# Lab notes: a small helical binder for an OmpR/PhoB-type domain

The target was an OmpR/PhoB-type domain-containing protein from unclassified Chloroflexota. Domains of this family typically bind DNA in bacterial response regulators.

Target sequence: MSGAAPPGPPSVNESDMIRAGDLLIDRERYLVTVHGRPVRLTFMEFNALWYIVEQSGRVVTYDALAQALWGKPVPHARRRLAVIISRIRSKLGEAADIIDTVTRVGYRLAPLLAD

Starting binder, 73 residues: DFRRAYVREIRRASRRIPGLTSSHLRRLERAALRARSLDDLFTRIMDVSEQFGDNDLTMRILKFTHEFIDENQ

Backbone model:
């Protein structure tokens, strides 16, 4: 009889790290690598990317992302979020298409990278 | 003038924003005084606050700034 095993130890690396293709996100260090190359993001940029990738391909609406980043929906969220997303894409370089824009809805992890 | 209004309001609000030091406040005030529009204000405040290295503080500052912009449009 296998009694209910205690929950395994929390794996900080597994719960705090996401791999999507060549993208690796380390939440503990606020660090992103693409093909092993470090990409430095600000806290706001990192939080936006993490939230999008954590949804595993589900579309993150503008309101949901604003709520995650700023604690509430805000006027002009789409325009302000576009600034942040544009900066992330610029820093990702050739990997900029990791973030997919769903026009008039929000953002998501690109479908090829979502499981 | 939205720039000076922001400076007055963030000074007044600073007691209600946990973690906001007088050094942070001076940097936010300088950034606000250079802003060319309310949209530019948001961008400048975001950039400065992110340099403080405290994500929760940045979020609190930007929440205040969003509210300010809403009230001054």
């Amino acid at each position: 009889m296998s009694g209910a095993a205690p929950p395994g130890p929390p794996s900080v690396n597994e719960s705090d790290m996401i791999r999507a293709g060549d993208l690796l996100i380390d939440r503990e260090r606020y660090l992103v690598t693409v093909h092993g190359r470090p990409v430095r993001l600000t806290f706001m940029e990192f939080n936006a990317l993490w939230y999008i990738v954590e949804q595993s391909g589900r579309v993150v609406t503008y309101d949901a992302l604003a709520q995650a980043l700023w604690g509430k929906p805000v006027p002009h969220a789409r325009r302000r979020l576009a600034v942040i997303i544009s900066r992330i894409r610029s820093k990702l370089g050739e990997a900029a298409d990791i973030i997919d824009t769903v026009t008039r809805v929000g953002y998501r992890l690109a479908p090829l990278l979502a499981d | 003038d939205f720039r000076r209004a922001y400076v007055r309001e963030i000074r007044r609000a600073s007691r209600r924003i946990p973690g906001l030091t007088s050094s942070h406040l001076r940097r936010l005030e300088r950034a606000a005084l250079r802003a060319r529009s309310l949209d530019d204000l948001f961008t400048r405040i975001m950039d400065v606050s992110e340099q403080f290295g405290d994500n929760d503080l940045t979020m609190r500052i930007l929440k205040f700034t969003h509210e300010f912009i809403d009230e001054n449009q």

## The site and the starting design

Every structure and every binding effect in these notes was computed, not measured at the bench. At each step, changes were made to the working design, meaning the best design so far, and were kept only if the prediction improved.

The target's site mixed greasy and charged surface. Phe43, Met44, Leu69, Trp70 and Ile84 offered hydrophobic contacts, while Arg79, Arg80, Arg87 and Lys72 supplied positive charge. The binder met it with two helices. On helix 3, Asp39 and Asp47 formed salt bridges with target Arg79 and Arg87, Phe42 lay against Trp70 and Arg80, Met46 sat on Met44 and Ile84, and Glu50 hydrogen-bonded to Thr42 and the backbone of Met44. On helix 4, Asn55, Met59, Leu62, His66, Ile69 and Asp70 covered a strip from Phe43 to Pro75 and Arg80.

## Step 1: D39E/D54M

Two binder residues changed. Asp39, on helix 3, held a salt bridge with target Arg79; Asp54, in the loop before helix 4, only grazed Phe43. The D39E/D54M form was predicted to grip the target less tightly, so the working design stayed as it was. The model gave no reliable placement for the new side chains. Glu39 kept the negative charge but was longer, which may have suited the Arg79 pairing less well; the effect cannot be divided between the two changes.

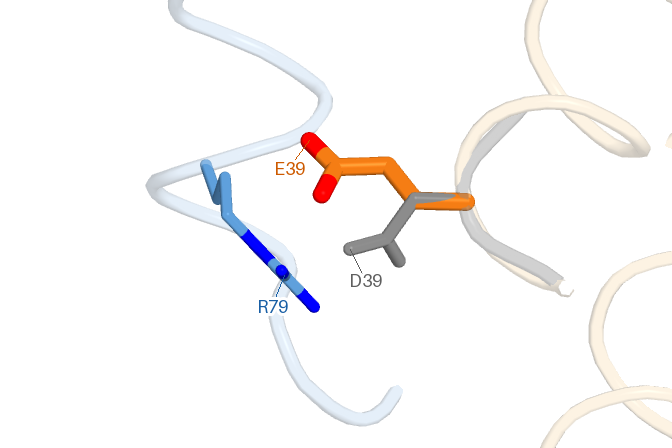
Binder change D39E near target Arg79, laid onto the earlier design's pose, with the old side chain gray, the new one orange and the target blue. The close-ups each come from a single predicted structure, whose polar contacts are dashed; a bond that most other predictions lack is treated as absent in the text.

## Step 2: F42N/D47E/K63L

Phe42 packed against target Trp70 and Arg80, Asp47 paired with Arg87, and Lys63, on helix 4, made slight contact with Trp70. There was reason to expect that F42N/D47E/K63L made binding weaker, and none of the three was kept. No trustworthy contacts could be read for the variant. Asn42 replaced a large aromatic ring with a small polar group, a likely poor match for Trp70, though the other two changes may have contributed.

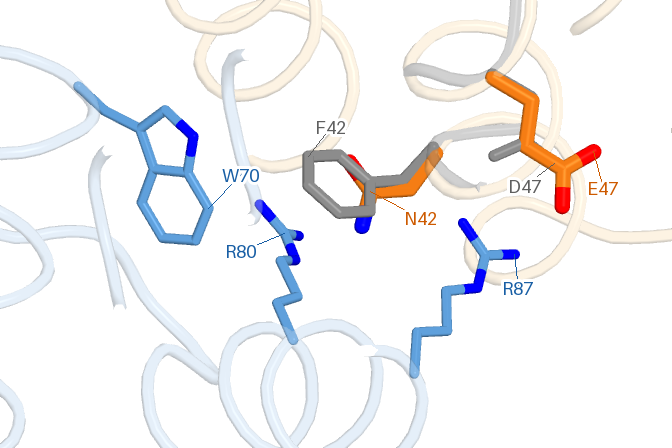
Binder changes F42N and D47E near target Trp70, Arg80 and Arg87, laid onto the earlier design's pose.

## Step 3: N55Q/M59L

Both changes fell on helix 4. Asn55 lay against target Phe43, and Met59 against Leu69. With N55Q/M59L, the binder was predicted to rank above the working design, and both changes were carried forward. Gln55 stayed on Phe43 and hydrogen-bonded to Tyr30, while Leu59 packed on Trp70. The longer Gln side chain may have helped it reach Tyr30, but the pair was tested only together.

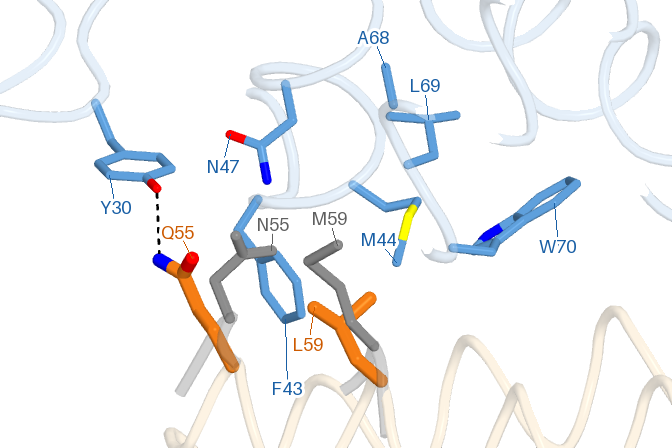
Binder changes N55Q and M59L near target Tyr30, Phe43, Leu69 and Trp70.

## Step 4: D39I/L62F

Asp39 again held its salt bridge with target Arg79, and Leu62, on helix 4, lightly touched Met44 and Trp70. Following D39I/L62F, the modelled complex showed badly impaired binding, and the working design was left unchanged. Neither new side chain had a dependable position. Ile39 carries no charge to answer Arg79, which probably hurt, although L62F could also have played a part.

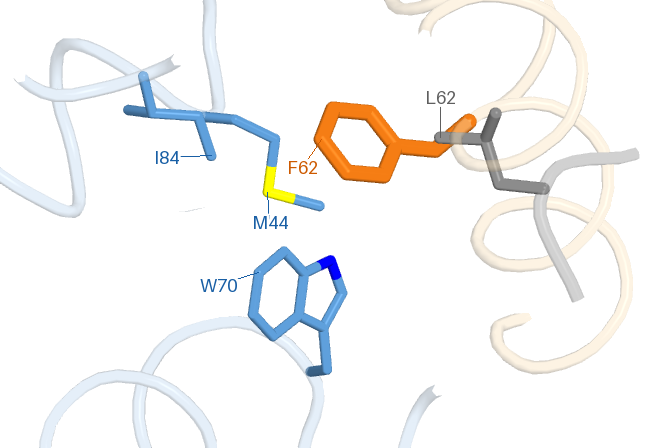
Binder change L62F near target Met44, Trp70 and Ile84.

## Step 5: E50D/I69V

Glu50, on helix 3, hydrogen-bonded to target Thr42 and to the backbone of Met44, and lay against Phe43. Ile69, on helix 4, packed on Arg80. Given E50D/I69V, the binder was predicted to bind the target much worse, and neither change was kept. The model offered no firm contacts afterwards. Asp50 kept the charge on a shorter side chain, so it may have reached these partners less easily; the share owed to Val69 is unknown.

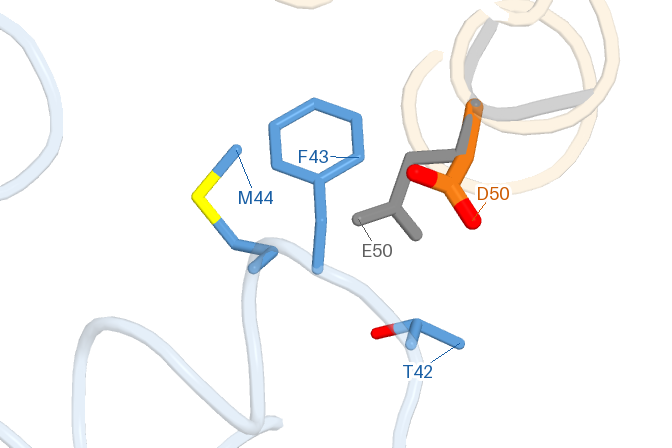
Binder change E50D near target Thr42, Phe43 and Met44, laid onto the earlier design's pose.

## Step 6: L59Y

This single change replaced Leu59, which lay on target Trp70. The L59Y form was predicted to grip the target far less tightly, and Leu59 stayed. Where Tyr59 would sit was left unsettled. Tyr is bulkier than Leu and carries a polar hydroxyl, either of which may have been unwelcome in this greasy patch.

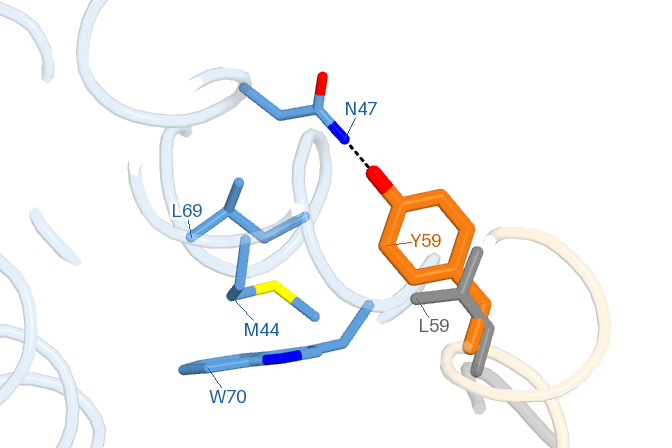
Binder change L59Y near target Met44, Asn47, Leu69 and Trp70.

## Step 7: F42L

Phe42 was changed alone. It packed against target Trp70 and Arg80. There was reason to expect that F42L made binding much weaker, and Phe42 was retained. The model could not place Leu42 with confidence. Leu is greasy but smaller and not aromatic, which suggests that the ring itself mattered beside Trp70 and Arg80.

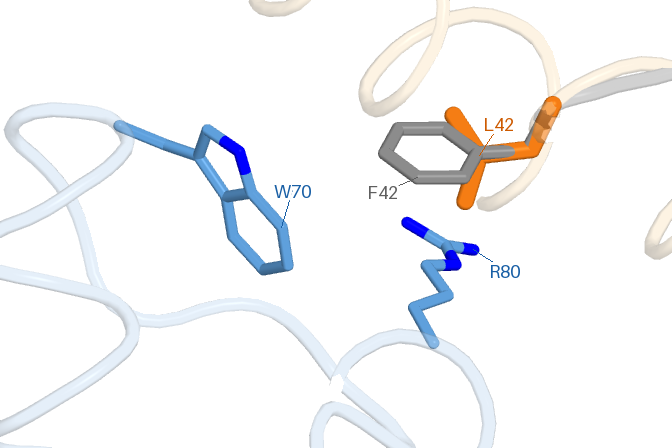
Binder change F42L near target Trp70 and Arg80, laid onto the earlier design's pose.

## Step 8: E50I/E67D

Glu50 made its hydrogen bonds to target Thr42 and the Met44 backbone, while Glu67, on helix 4, formed a salt bridge with Lys72. With E50I/E67D, the binder was predicted to rank far below the working design, which therefore did not change. Contacts for the new residues were too uncertain to use. The side chain of Ile50 cannot hydrogen-bond, a likely loss at this spot, though the test did not separate it from Asp67.

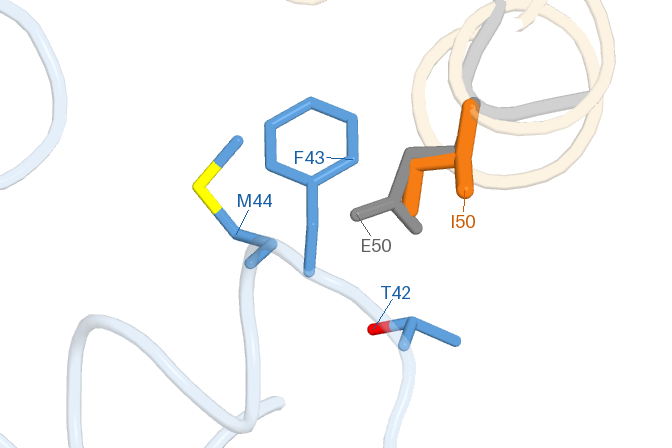
Binder change E50I near target Thr42, Phe43 and Met44, laid onto the earlier design's pose.

## Step 9: H66W/I69Q

His66 packed among target Trp70, Val74 and Arg80 and hydrogen-bonded to Arg80; Ile69 also lay on Arg80. Following H66W/I69Q, the modelled complex showed severely impaired binding, and both original residues remained. No credible set of new contacts emerged. Trp is much larger than His and may have been crowded here, but Gln69 could equally have contributed.

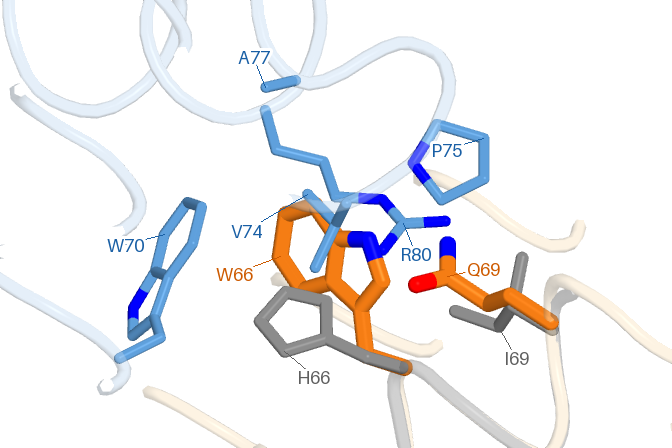
Binder changes H66W and I69Q near target Trp70, Val74 and Arg80, laid onto the earlier design's pose.

## Step 10: T58I

Thr58, on helix 4, packed on target Phe43 and was the only residue changed. Given T58I, the binder was predicted to bind the target better, and Ile58 joined the working design. Ile58 lay on Phe43 as Thr58 had. Elsewhere, Glu50 gained a hydrogen bond to the Phe43 backbone, and Leu62 packed on Met44. The larger, greasier Ile probably suited Phe43 better.

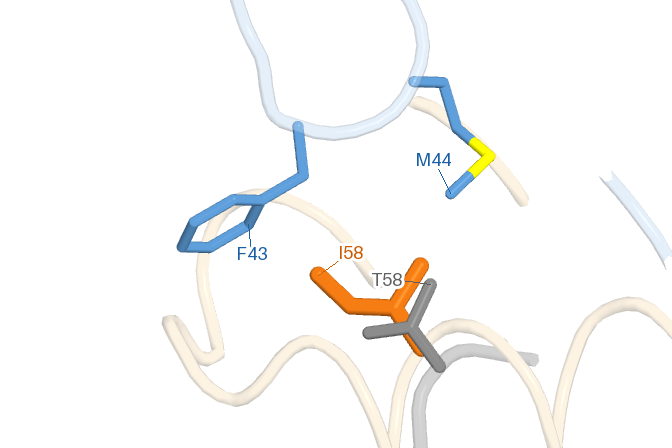
Binder change T58I near target Phe43 and Met44.

## Step 11: E50Q/I58H

Glu50 hydrogen-bonded to the backbones of target Phe43 and Met44, and Ile58 packed on Phe43. The E50Q/I58H form was predicted to grip the target far less tightly, so Glu50 and Ile58 stayed. The model did not commit to positions for the replacements. His58 is more polar than Ile and so perhaps a poorer partner for Phe43, while the loss of charge at position 50 may also have counted.

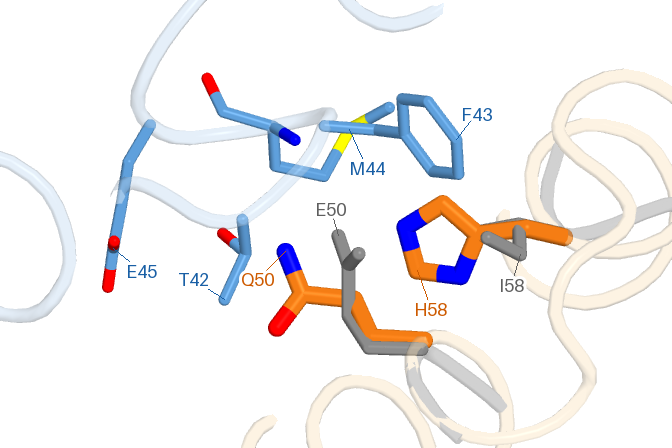
Binder changes E50Q and I58H near target Thr42, Phe43 and Met44, laid onto the earlier design's pose.

## Step 12: L62W/K63W/D70V

Three helix 4 residues changed. Leu62 packed on target Met44, Lys63 brushed Trp70, and Asp70 paired with Lys72 while lying against Pro75. There was reason to expect that L62W/K63W/D70V made binding much weaker, and all three were dropped. Their new contacts could not be judged. Val70 has no charge to offer Lys72, one plausible cause among three.

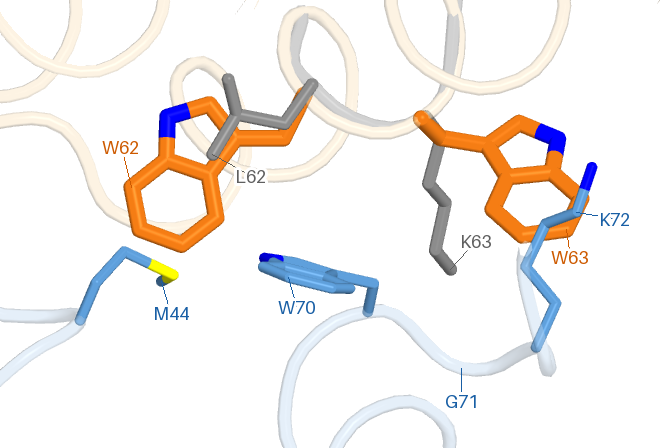
Binder changes L62W and K63W near target Met44, Trp70 and Lys72, laid onto the earlier design's pose.

## Step 13: R36T/K63R

Arg36, in the loop before helix 3, had no steady contact with the target, and Lys63 made slight contact with Trp70. With R36T/K63R, the binder was predicted to rank above the working design, and both changes were carried forward. The side chain of Arg63 hydrogen-bonded to the Trp70 backbone; Thr36 touched nothing steadily. The new bond may explain the gain, but the effect of R36T was not isolated.

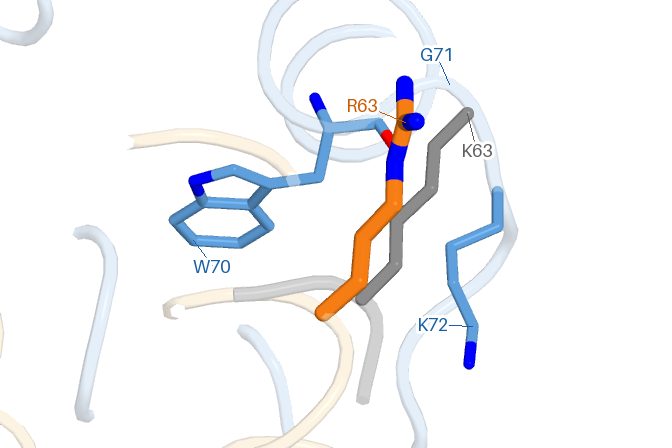
Binder change K63R near target Trp70, Gly71 and Lys72.

## Step 14: G53M/H66W/D70V

Gly53, in the loop before helix 4, just touched target Phe43. His66 packed on Trp70, Val74 and Arg80 and hydrogen-bonded to Arg80, with which Asp70 formed a salt bridge. Following G53M/H66W/D70V, the modelled complex showed severely impaired binding, and the working design stood. No reliable contacts were available for comparison. Losing the negative charge of Asp70 beside Arg80 was a likely cost, though not a proven one in this trio.

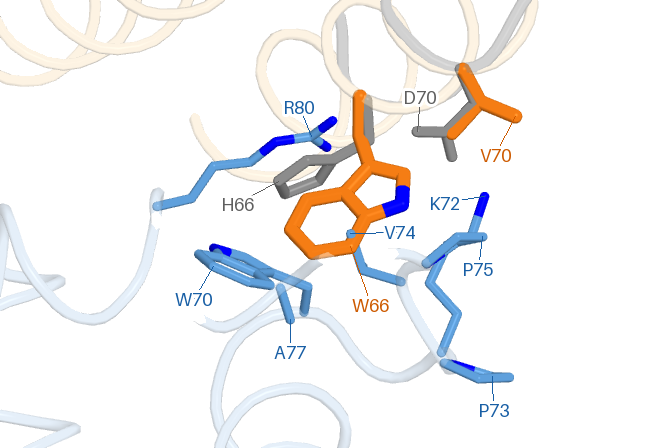
Binder changes H66W and D70V near target Trp70, Val74, Pro75 and Arg80, laid onto the earlier design's pose.

## Step 15: M46A/R63T/I69V

Met46, on helix 3, packed on target Met44 and Ile84, Arg63 hydrogen-bonded to the Trp70 backbone, and Ile69 lay on Arg80. Given M46A/R63T/I69V, the binder was predicted to bind the target much worse, and none of these changes was adopted. The binder also settled in a different pose: Ala46 met His76, Thr63 only skimmed Val83, and Val69 had no steady contact. All three new side chains were smaller, which may have weakened the original fit.

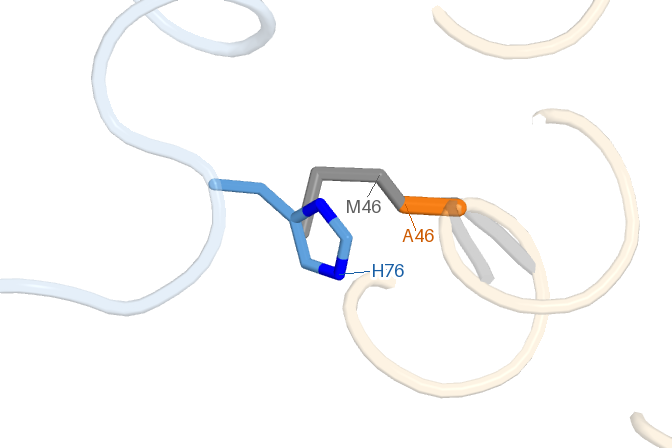
Binder change M46A near target His76, with the old binder laid onto the new pose.

## Step 16: S22P/D56E/E67D

Ser22, on helix 2, and Asp56, on helix 4, had no steady contact with the target. Glu67 held a salt bridge with Lys72. The S22P/D56E/E67D form was predicted to grip the target more tightly, and all three changes were carried forward. Asp67 kept the salt bridge, while Pro22 and Glu56 remained without steady contacts. The contacts therefore do not explain the gain.

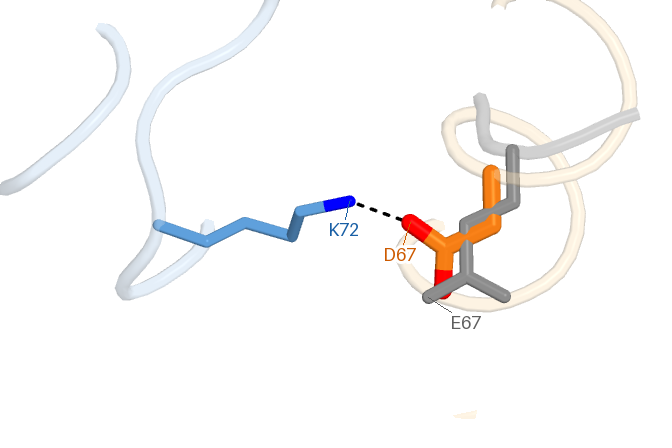
Binder change E67D near target Lys72.

## Step 17: M46Q

Met46 changed alone, from its place against target Met44 and Ile84. There was reason to expect that M46Q made binding much weaker, and Met46 was kept. Gln46 had no position the model could support. Its polar side chain was probably a poor match for two greasy neighbors.

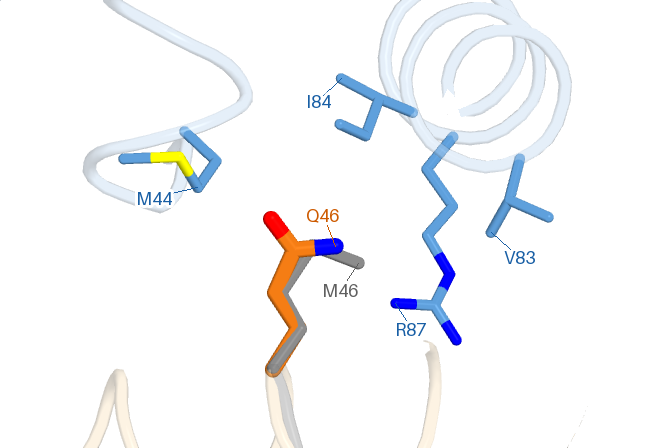
Binder change M46Q near target Met44, Ile84 and Arg87, laid onto the earlier design's pose.

## The final design

The design from step 16 remained the best. It carried S22P, R36T, N55Q, D56E, T58I, M59L, K63R and E67D, and was predicted to bind far better than the starting binder.

Final binder sequence: DFRRAYVREIRRASRRIPGLTPSHLRRLERAALRATSLDDLFTRIMDVSEQFGDQELILRILRFTHDFIDENQ

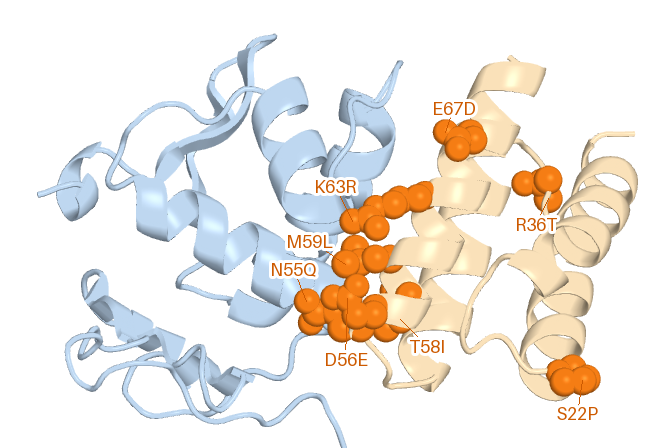
The whole final complex, with the target pale blue, the binder pale orange, and the side chains that differ from the start shown as orange spheres.

## What this target wants from a binder

The predictions favor a greasy core flanked by acids. On helix 3, position 42 wants an aromatic ring against target Trp70 and Arg80: Leu alone was predicted to be far worse. Position 46 wants Met against Met44 and Ile84, and Gln alone was strongly disfavored. On helix 4, Ile at 58 suits Phe43 better than Thr, and Leu at 59 suits the Trp70 patch far better than Tyr.

Around that core, the predictions favor Asp at 39 and 47 facing Arg79 and Arg87, Glu at 50 reaching the backbones of Phe43 and Met44, and an acid at 67 facing Lys72. Asp, Ile and Gln at 50 all appeared in much weaker variants, though always with a second change. Gln55 and Arg63 add polar contacts to Tyr30 and the Trp70 backbone, but they too arrived in company.

The advice for 62, 66, 69 and 70 is more tentative: keep Leu, His, Ile and Asp. Every replacement there came in a losing combination, so no single one can be blamed. What the predictions most clearly warn against is trimming or polarizing the greasy contacts at 42 and 46, or putting Tyr at 59.